Side-chain choices in an antibody Fv designed against RraB

The starting design is an antibody Fv, a heavy-chain variable domain (HC) paired with a light-chain one (LC), modelled against the ribonuclease E inhibitor RraB from Betaproteobacteria. Every structure and outcome here comes from computational prediction, and none has been tested by experiment.

Target sequence: MQDTWPSDADGDVFRRLASDDFDFSMSHSIDFNVDFDSWPPSPDLVTVLKNQYPKLRVFEPRDGYRGYIQFVVDAKLTYELVMFVQSEVSALVRSYGGICESWGVMNK

Starting design: VH: QVQLQQPGAELVKPGASVKLSCKASGYTFTSHNIHWVKQRPGHGLEWIGEIHPARGKTNYNEKIQKKATLTADKSSSTAFMQLSSLTSEDSAVYYCAREDDKGIMDVWGAGTTVTVSS VL: DILLTQSPAILSVSPGERVSFSCRASQSVSNSVHWYQQRTNGSPRLLIKYASTLASGIPSRFSGSGSGTDFTLSINSVESEDIANYYCQQDLYSTITFGSGTKLEIK

This is the structural model for those sequences.
């Protein structure tokens, strides 16, 4: 299959998944992470995100690791979806000191 | 049918360690986190932590002293919890449970009763 | 950590009565409260997820409600098999916590 994804970090992940025989035709649980410049995030932000992404947990800082919010999108994995979710969520969380720039999925 | 199998009992001496097992069957072991929950006699439920079996990533209850170490063996579909430096306060039933949705425990083992002899 | 306070510790009712279990969170947990039943010598059993959604295989006499800090589990007509301890649990914050439990007794 010819590589049609952009030459960026997110596209590189898609190319690695394709080389591992990832099934893009199936729905997957896609984890997205929101990092913050300070902890904790606003309770108002947590409420807004939870309403939009019901599968959400707030991971507190531990042992020198920063805290983050993780939410799940159950969908077919596409580059367009990943970029859309990261862009939409980053725009939402920016005024609260947050950014959504990482994601992950496990091969079924 | 989804099942989590745990040994019924462990008798251990104070100061020793014990490694509790939780063998999963009937589902894809690596697709669901395993949680561990403590229940002392006559008490409620206390969450110990969780492990993602595929990556070995753990999340522990910070209020509990670092007694527990969670591991998973993908080849045997078995999760483990090692408890160290045991005291009488560690005598309890220890459950493992499968996560269905983030943080929701839909299938539970029968529990292992740990008795720390004095 | 989120404290979940369940009261009273013991509820005593007659068969066929309606009973409600209270769970109050120390801060908002949205709808991320789940309810478990534990019979004597048994393992916990998931009853309600996300405050109000029945888990698979749970009788319709069980229901749940609430959001934010105040949550209720209800049994609209108590049966003898419902004698158990009932626990609420939250998972909005990653340090998962359980309520102290309420024991249901049948007169």
């Amino acid at each position: 299959m010819q590589d049609t994804w952009p030459s960026d970090a997110d596209g590189d992940v898609f190319r690695r998944l394709a080389s591992d025989d990832f099934d893009f035709s199936m729905s997957h649980s896609i984890d997205f992470n929101v990092d913050f410049d300070s902890w904790p995030p606003s309770p108002d932000l947590v409420t807004v995100l939870k309403n939009q992404y019901p599968k959400l947990r707030v991971f507190e800082p531990r042992d020198g690791y920063r805290g983050y919010i993780q939410f799940v999108v159950d969908a077919k994995l596409t580059y367009e979806l990943v970029m859309f979710v990261q862009s939409e969520v980053s725009a939402l969380v920016r005024s609260y000191g947050g950014i959504c720039e990482s994601w992950g999925v496990m091969n079924k | 049918q989804v099942q989590l199998q745990q040994p019924g009992a462990e008798l251990v001496k104070p100061g020793a360690s014990v490694k509790l097992s939780c063998k999963a069957s009937g589902y894809t072991f690596t697709s669901h986190n395993i949680h561990w929950v403590k229940q002392r006699p006559g008490h409620g439920l206390e969450w110990i932590g969780e492990i993602h079996p595929a990556r070995g990533k753990t999340n522990y209850n910070e209020k509990i002293q670092k007694k527990a170490t969670l591991t998973a063996d993908k080849s045997s579909s078995t999760a483990f919890m090692q408890l160290s430096s045991l005291t009488s306060e560690d005598s309890a039933v220890y459950y493992c449970a499968r996560e269905d949705d983030k943080g929701i425990m839909d299938v539970w083992g029968a529990g292992t009763t740990v008795t720390v002899s004095s | 950590d989120i404290l979940l306070t369940q009261s009273p510790a013991i509820l005593s009712v007659s068969p066929g009565e309606r009973v409600s279990f209270s769970c109050r969170a120390s801060q908002s947990v949205s709808n991320s409260v789940h309810w478990y039943q534990q019979r004597t010598n048994g393992s916990p059993r998931l009853l309600i997820k996300y405050a109000s959604t029945l888990a698979s295989g749970i009788p319709s006499r069980f229901s749940g409600s609430g959001s934010g800090t105040d949550f209720t589990l209800s049994i609209n007509s108590v049966e003898s098999e419902d004698i158990a301890n009932y626990y609420c649990q939250q998972d909005l914050y990653s340090t998962i916590t359980f309520g102290s439990g309420t024991k249901l007794e049948i007169k």

Numbering runs sequentially along each chain rather than following an antibody scheme. Binder residues carry the label HC or LC, and residues without one belong to the target.

The Fv sits across a target helix, which bears Val46 and Lys50, and the neighbouring strand running from Leu56 to Phe59. CDR-L3 lies along that strand, where LC Leu92 and LC Ser94 make main-chain hydrogen bonds with Val58, while LC Ser30 and LC Ser32 of CDR-L1 meet Lys50. The heavy chain's contacts are largely polar: HC Glu50 and HC Glu99 form salt bridges with Arg57, HC Asp101 with Lys55, and HC Lys102 with Asp31. Each step makes an edit to the incumbent, the best design so far, and is judged against it.

Step 1. LC Leu92 to Gln, in CDR-L3, is predicted to be strongly deleterious. The leucine rests against Val46 on the target helix while its backbone pairs with that of Val58. With glutamine, the model finds no reliable placement for the Fv. Glutamine could make the same main-chain bond, so the likely problem is a polar amide set against a hydrophobic surface. The starting design remains the incumbent.

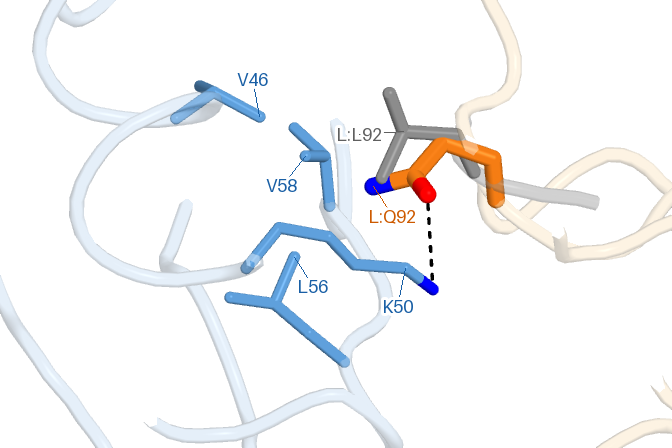
LC Leu92 to Gln near Val46, Lys50, Leu56 and Val58, with the old side chain in gray, the new one in orange and target residues in blue. These views use one predicted model apiece and draw its polar contacts as dashes; some don't hold up in repeat predictions, and the text doesn't count them.

Step 2. With LC Asp91 to Arg, one position earlier in the loop, predicted affinity decreases sharply. The aspartate only grazes Leu56 and Arg57, yet the variant has no well-defined binding mode. A plausible reading is electrostatic: a long, positive side chain replaces a short, negative one close to Arg57 and Lys50, which are themselves positive. The edit is dropped.

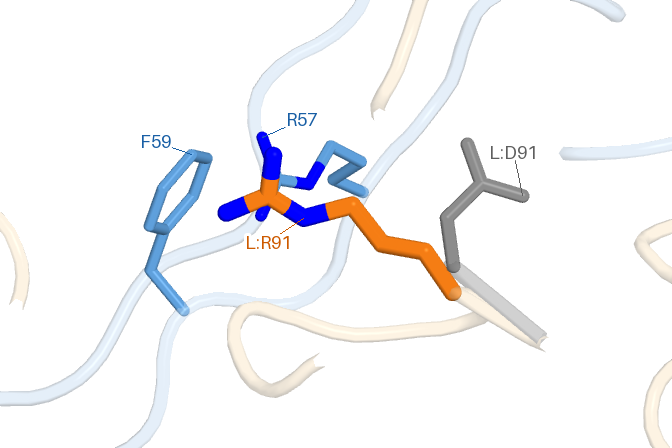
LC Asp91 to Arg, overlaid on the earlier design's pose, with target Arg57 and Phe59.

Step 3. LC Ser32 to Arg, in CDR-L1, comes out far behind in the prediction. The serine hydrogen-bonds to Lys50, and once it is replaced the model cannot settle on a docked arrangement. Arginine is much larger and cannot accept a hydrogen bond from lysine, so crowding and charge repulsion may both contribute. The serine stays.

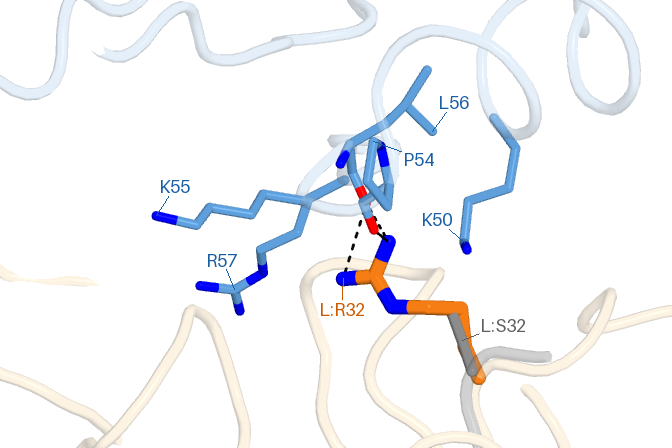
LC Ser32 to Arg, with target Lys50 and the stretch from Pro54 to Arg57.

Step 4. After LC Tyr93 to Ser, in CDR-L3, the modelled interaction gets weaker. The tyrosine lies against Val58, whereas the serine variant gives no dependable complex to inspect. Serine keeps a hydroxyl but has almost no nonpolar surface, which suggests that covering the valine is the tyrosine's useful role. The incumbent is unchanged.

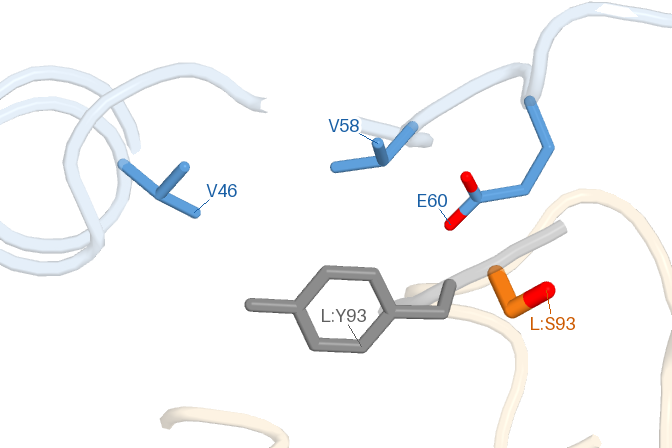
LC Tyr93 to Ser beside target Val46, Val58 and Glu60.

Step 5. LC Tyr93 to Leu is predicted to be neutral. Leucine leans on Val58 just as tyrosine does. Taken with step 4, this implies that the position needs hydrophobic bulk, but not necessarily a ring or a hydroxyl. With nothing gained, the tyrosine is retained.

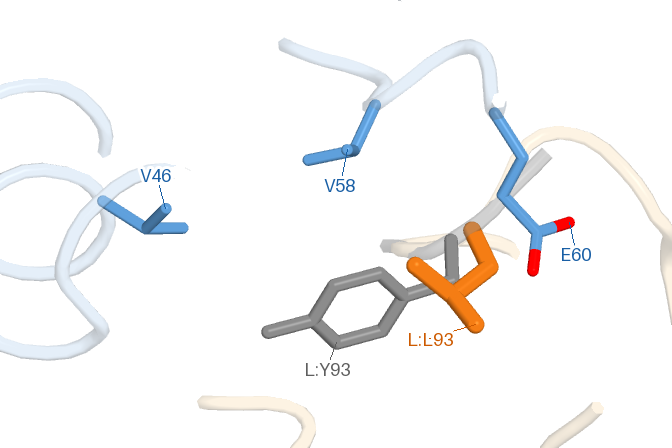
LC Tyr93 to Leu beside target Val46, Val58 and Glu60.

Step 6. LC Asp91 to Glu leaves predicted affinity about where it was. Where aspartate only brushes the strand, the longer glutamate forms a salt bridge with Lys50, lies against Arg57 and makes a hydrogen bond to it that involves the backbone. Extra contacts need not bring a net gain, perhaps because a flexible, charged side chain pays to be ordered and partly stripped of water. Either acid seems to suit this basic neighbourhood, and the incumbent keeps aspartate.

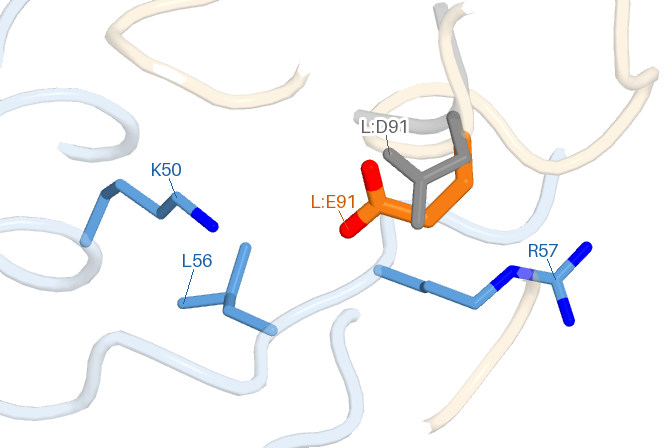
LC Asp91 to Glu among target Lys50, Leu56 and Arg57.

Step 7. LC Ser94 to Leu, in CDR-L3, is predicted to be beneficial. The serine has a web of hydrogen bonds to Arg57, Val58 and Glu60, and touches Phe59. Leucine gives up the bonds to Glu60 and the side-chain bond to Val58, but keeps the backbone links to Arg57 and Val58 and offers Phe59 a larger hydrophobic partner.

The whole Fv also shifts. HC Lys57 leaves Tyr68 for a salt bridge with Asp31 and a hydrogen bond to Gln70. HC Lys102 lets go of Asp31 and settles against Pro54, and HC Asp101 loses its salt bridge with Lys55. The gain could come from the local packing, the new pose or both. This variant becomes the incumbent.

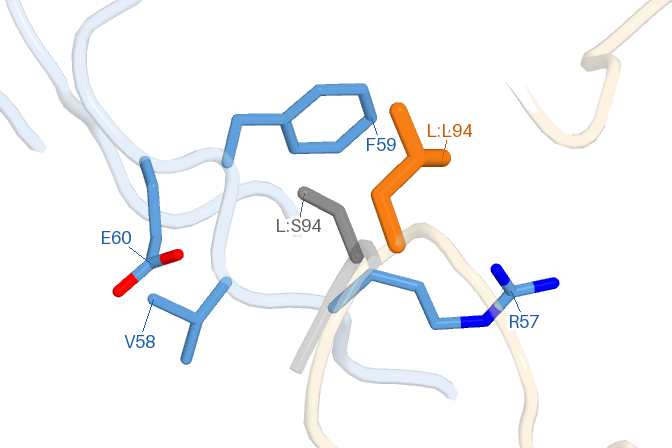
LC Ser94 to Leu alongside target Arg57, Val58, Phe59 and Glu60.

Step 8. Predicted affinity increases with LC Asn31 to Phe, in CDR-L1. The asparagine hydrogen-bonds to Asn51, while the phenyl ring spreads across Thr47, Lys50 and Asn51 on the helix. Polar residues can offer nonpolar surface, such as threonine's methyl group and lysine's carbon chain, and covering it probably outweighs the lost hydrogen bond. The gain comes even though LC Asp91 loses a salt bridge it had been making with Lys50. The phenylalanine is carried forward together with LC Leu94.

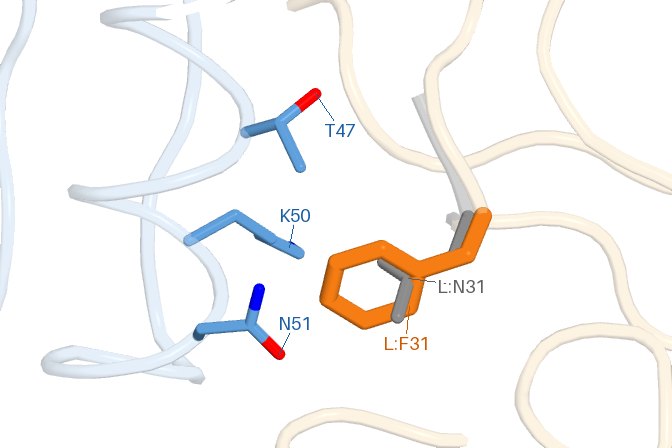
LC Asn31 to Phe at target Thr47, Lys50 and Asn51.

Step 9. HC Lys102 to Arg, in CDR-H3, comes out behind in the prediction. Both side chains rest on Pro54, and the variant even adds a backbone hydrogen bond between LC Tyr93 and Arg57. The contacts do not explain the loss, and the lysine stays.

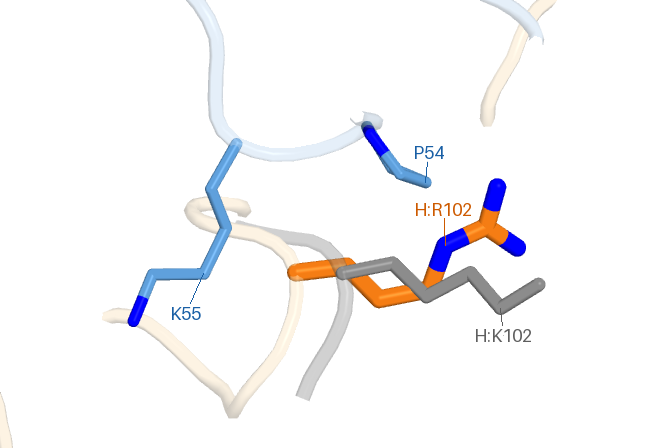
HC Lys102 to Arg near target Pro54 and Lys55.

Step 10. The modelled interaction gets weaker with HC Arg55 to Lys, in CDR-H2. In the incumbent, the arginine lies against Ser29 and forms a salt bridge with Asp31. Lysine does neither and rests on Met106 instead. Positive charge alone is evidently not enough, and the reach and broad hydrogen-bonding edge of the guanidinium group may be what engage Asp31. Arginine is kept.

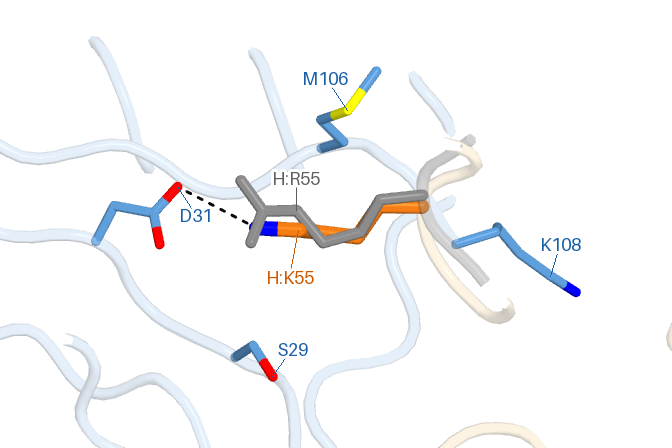
HC Arg55 to Lys with target Ser29, Asp31, Met106 and Lys108.

Step 11. HC Ile104 to Val, in CDR-H3, makes no appreciable difference to the prediction. Neither residue has a lasting contact with the target. Trimming a carbon from a branched hydrophobic side chain away from the contact surface appears to be tolerated, and the incumbent stands.

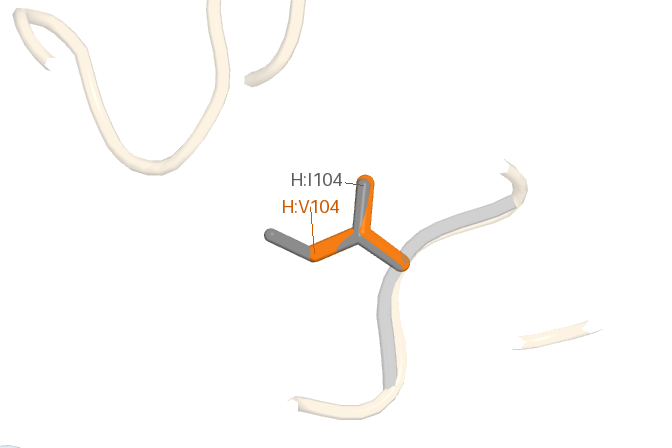
HC Ile104 to Val, with no target residue close enough to be drawn.

Step 12. LC Asp91 to Ser is predicted to be highly deleterious. Little changes locally: aspartate skims Lys50, Leu56 and Arg57, and serine still skims the latter pair. The Fv moves, however. HC Arg55 and HC Lys57 lose their salt bridges with Asp31, and HC His52 loses its hydrogen bond to Ser29. New contacts of HC His52 with Met106, HC Tyr60 with Arg62 and HC Asp101 with Lys55 do not compensate. Since glutamate is tolerated here while arginine and serine are not, the negative charge probably helps to position the Fv, even without a firm salt bridge. The aspartate is retained.

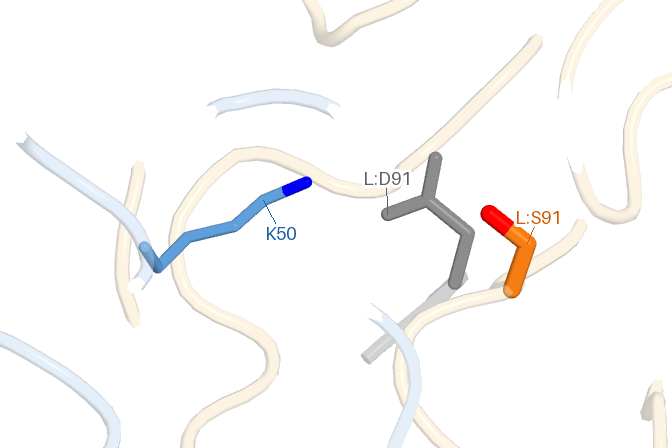
LC Asp91 to Ser near target Lys50.

Step 13. LC Ile96 to Tyr, in CDR-L3, brings a large decrease in predicted affinity. Isoleucine sits against Arg57. Tyrosine keeps that contact and adds a hydrogen bond to it, and LC Ser32 gains one to Lys50. Yet CDR-H2 again loses its salt bridges with Asp31 and its hydrogen bond to Ser29. The larger ring may hold the partners at a spacing that the heavy chain cannot accommodate, so a local gain is paid for elsewhere. The edit is not kept.

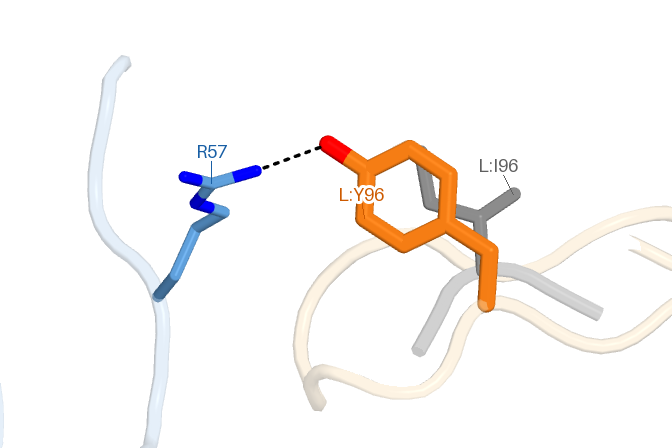
LC Ile96 to Tyr next to target Arg57.

Step 14. LC Tyr50 to Phe, in CDR-L2, comes out ahead in the prediction. The tyrosine lies against Lys50, whereas the phenylalanine makes only glancing contact with Lys50 and Pro54. Removing the hydroxyl might spare the cost of partly burying an unpaired polar group, but the contacts themselves do not account for the gain. The edit joins LC Phe31 and LC Leu94 in the new incumbent.

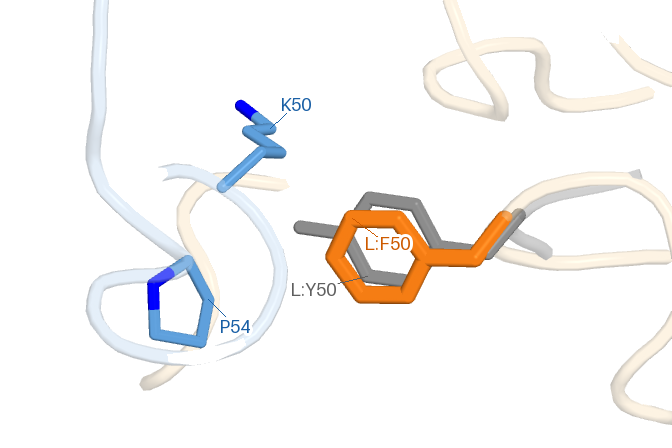
LC Tyr50 to Phe near target Lys50 and Pro54.

Step 15. LC Leu92 to Gln, now made in this incumbent, again leaves the modelled interaction much weaker. Here the leucine touches both Val46 and Val58 and retains its main-chain bond to the latter. As in step 1, glutamine yields no trustworthy pose. The gains made elsewhere do not seem to relieve the need for a hydrophobic side chain between helix and strand, and the leucine stays.

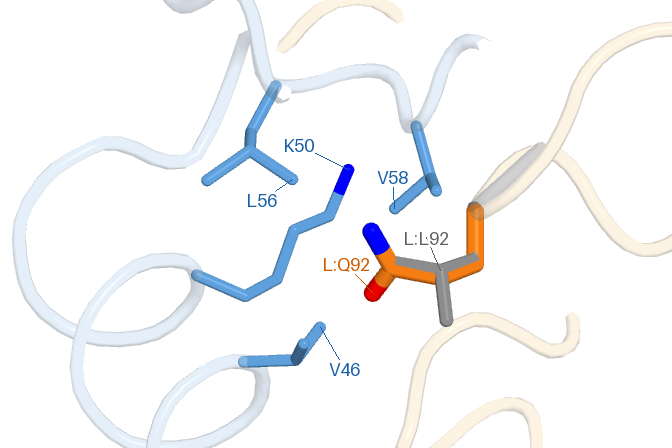
LC Leu92 to Gln, overlaid on the earlier design's pose, with target Val46, Lys50, Leu56 and Val58.

Step 16. LC Tyr93 to His is predicted to be deleterious. The tyrosine now lies against Val58 and Glu60, while histidine keeps the Val58 contact and hydrogen-bonds to Glu60. HC Glu99 gains a salt bridge with Arg57, but LC Leu94 loses its backbone bond to that residue, LC Ile96 loses its packing against it, and HC Glu62 loses its salt bridge with Arg62. Read with the serine and leucine variants, the result suggests that a smaller, more polar ring supplies too little hydrophobic surface. Tyrosine is retained.

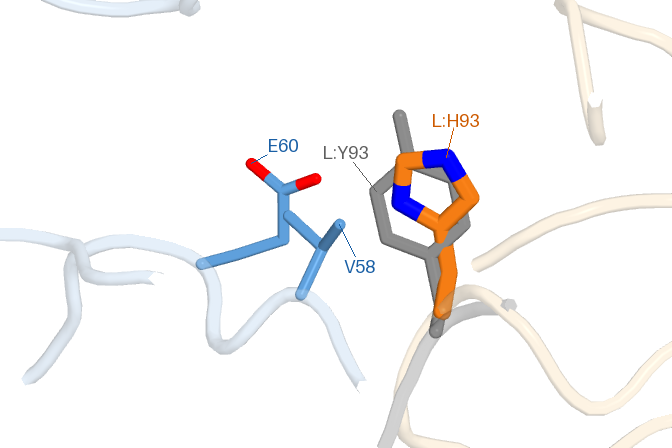
LC Tyr93 to His beside target Val58 and Glu60.

Step 17. With LC Phe31 to Glu, predicted affinity decreases. The ring's broad contact with Thr47, Lys50 and Asn51 shrinks to a light touch on Asn51, and the glutamate does not pair with Lys50. LC Asp91 recovers its salt bridge with Lys50 and LC Leu94 comes against Arg57, but these fail to offset the loss. As in step 8, this face of the helix seems to favor nonpolar cover over a polar partner, so the phenylalanine remains.

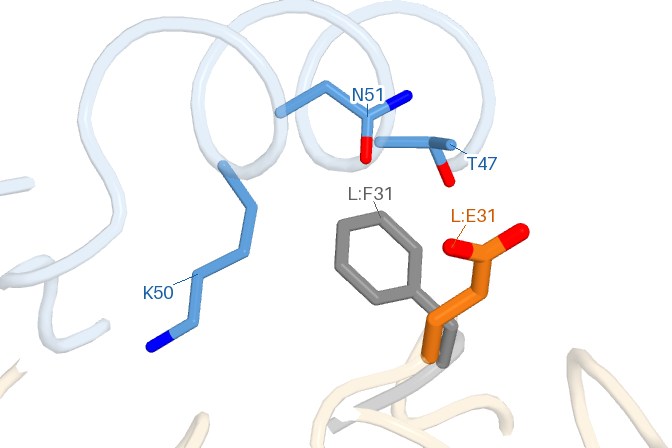
LC Phe31 to Glu at target Thr47, Lys50 and Asn51.

The best design overall is the incumbent from step 14, which carries LC Ser94 to Leu, LC Asn31 to Phe and LC Tyr50 to Phe. Its modelled interface is well defined, and it comes out far ahead of the starting design in the prediction.

Final design: VH: QVQLQQPGAELVKPGASVKLSCKASGYTFTSHNIHWVKQRPGHGLEWIGEIHPARGKTNYNEKIQKKATLTADKSSSTAFMQLSSLTSEDSAVYYCAREDDKGIMDVWGAGTTVTVSS VL: DILLTQSPAILSVSPGERVSFSCRASQSVSFSVHWYQQRTNGSPRLLIKFASTLASGIPSRFSGSGSGTDFTLSINSVESEDIANYYCQQDLYLTITFGSGTKLEIK

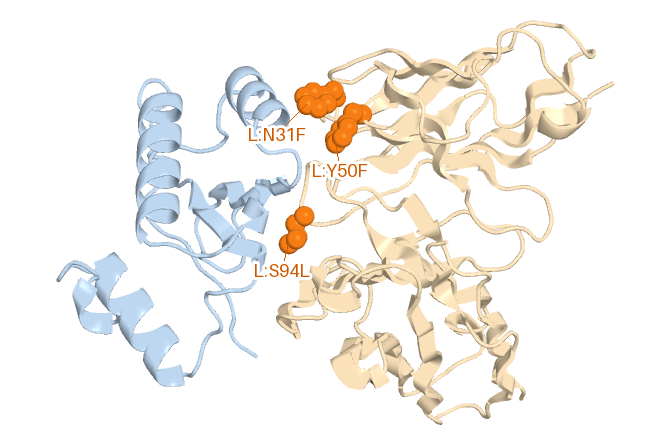
The whole final complex, with the target in pale blue, the binder in pale orange and the side chains that differ from the start as orange spheres.

For this target, the predictions favor main-chain pairing between CDR-L3 and the strand at Val58, surrounded by hydrophobic side chains. That means leucine at LC 92 against Val46 and Val58, tyrosine or leucine at LC 93 over Val58, and leucine at LC 94 against Phe59. They also favor phenylalanine at LC 31 across the helix, and phenylalanine over tyrosine at LC 50.

Around this core, the predictions favor complementary charge: an acid at LC 91 near Lys50 and Arg57, and arginine at HC 55 facing Asp31. The final model also pairs HC Lys57 with Asp31, HC Glu50 with Arg57 and HC Glu62 with Arg62, though no edit tests these directly.

The predictions disfavor arginine at LC 32 or LC 91, loss of the charge at LC 91, small or polar replacements at the hydrophobic positions, and a bulky ring in place of isoleucine at LC 96. Even swaps between lysine and arginine are predicted to be costly at HC 55 and HC 102. Above all, they argue against trading hydrophobic cover, or CDR-H2's hold on Ser29 and Asp31, for an extra local hydrogen bond.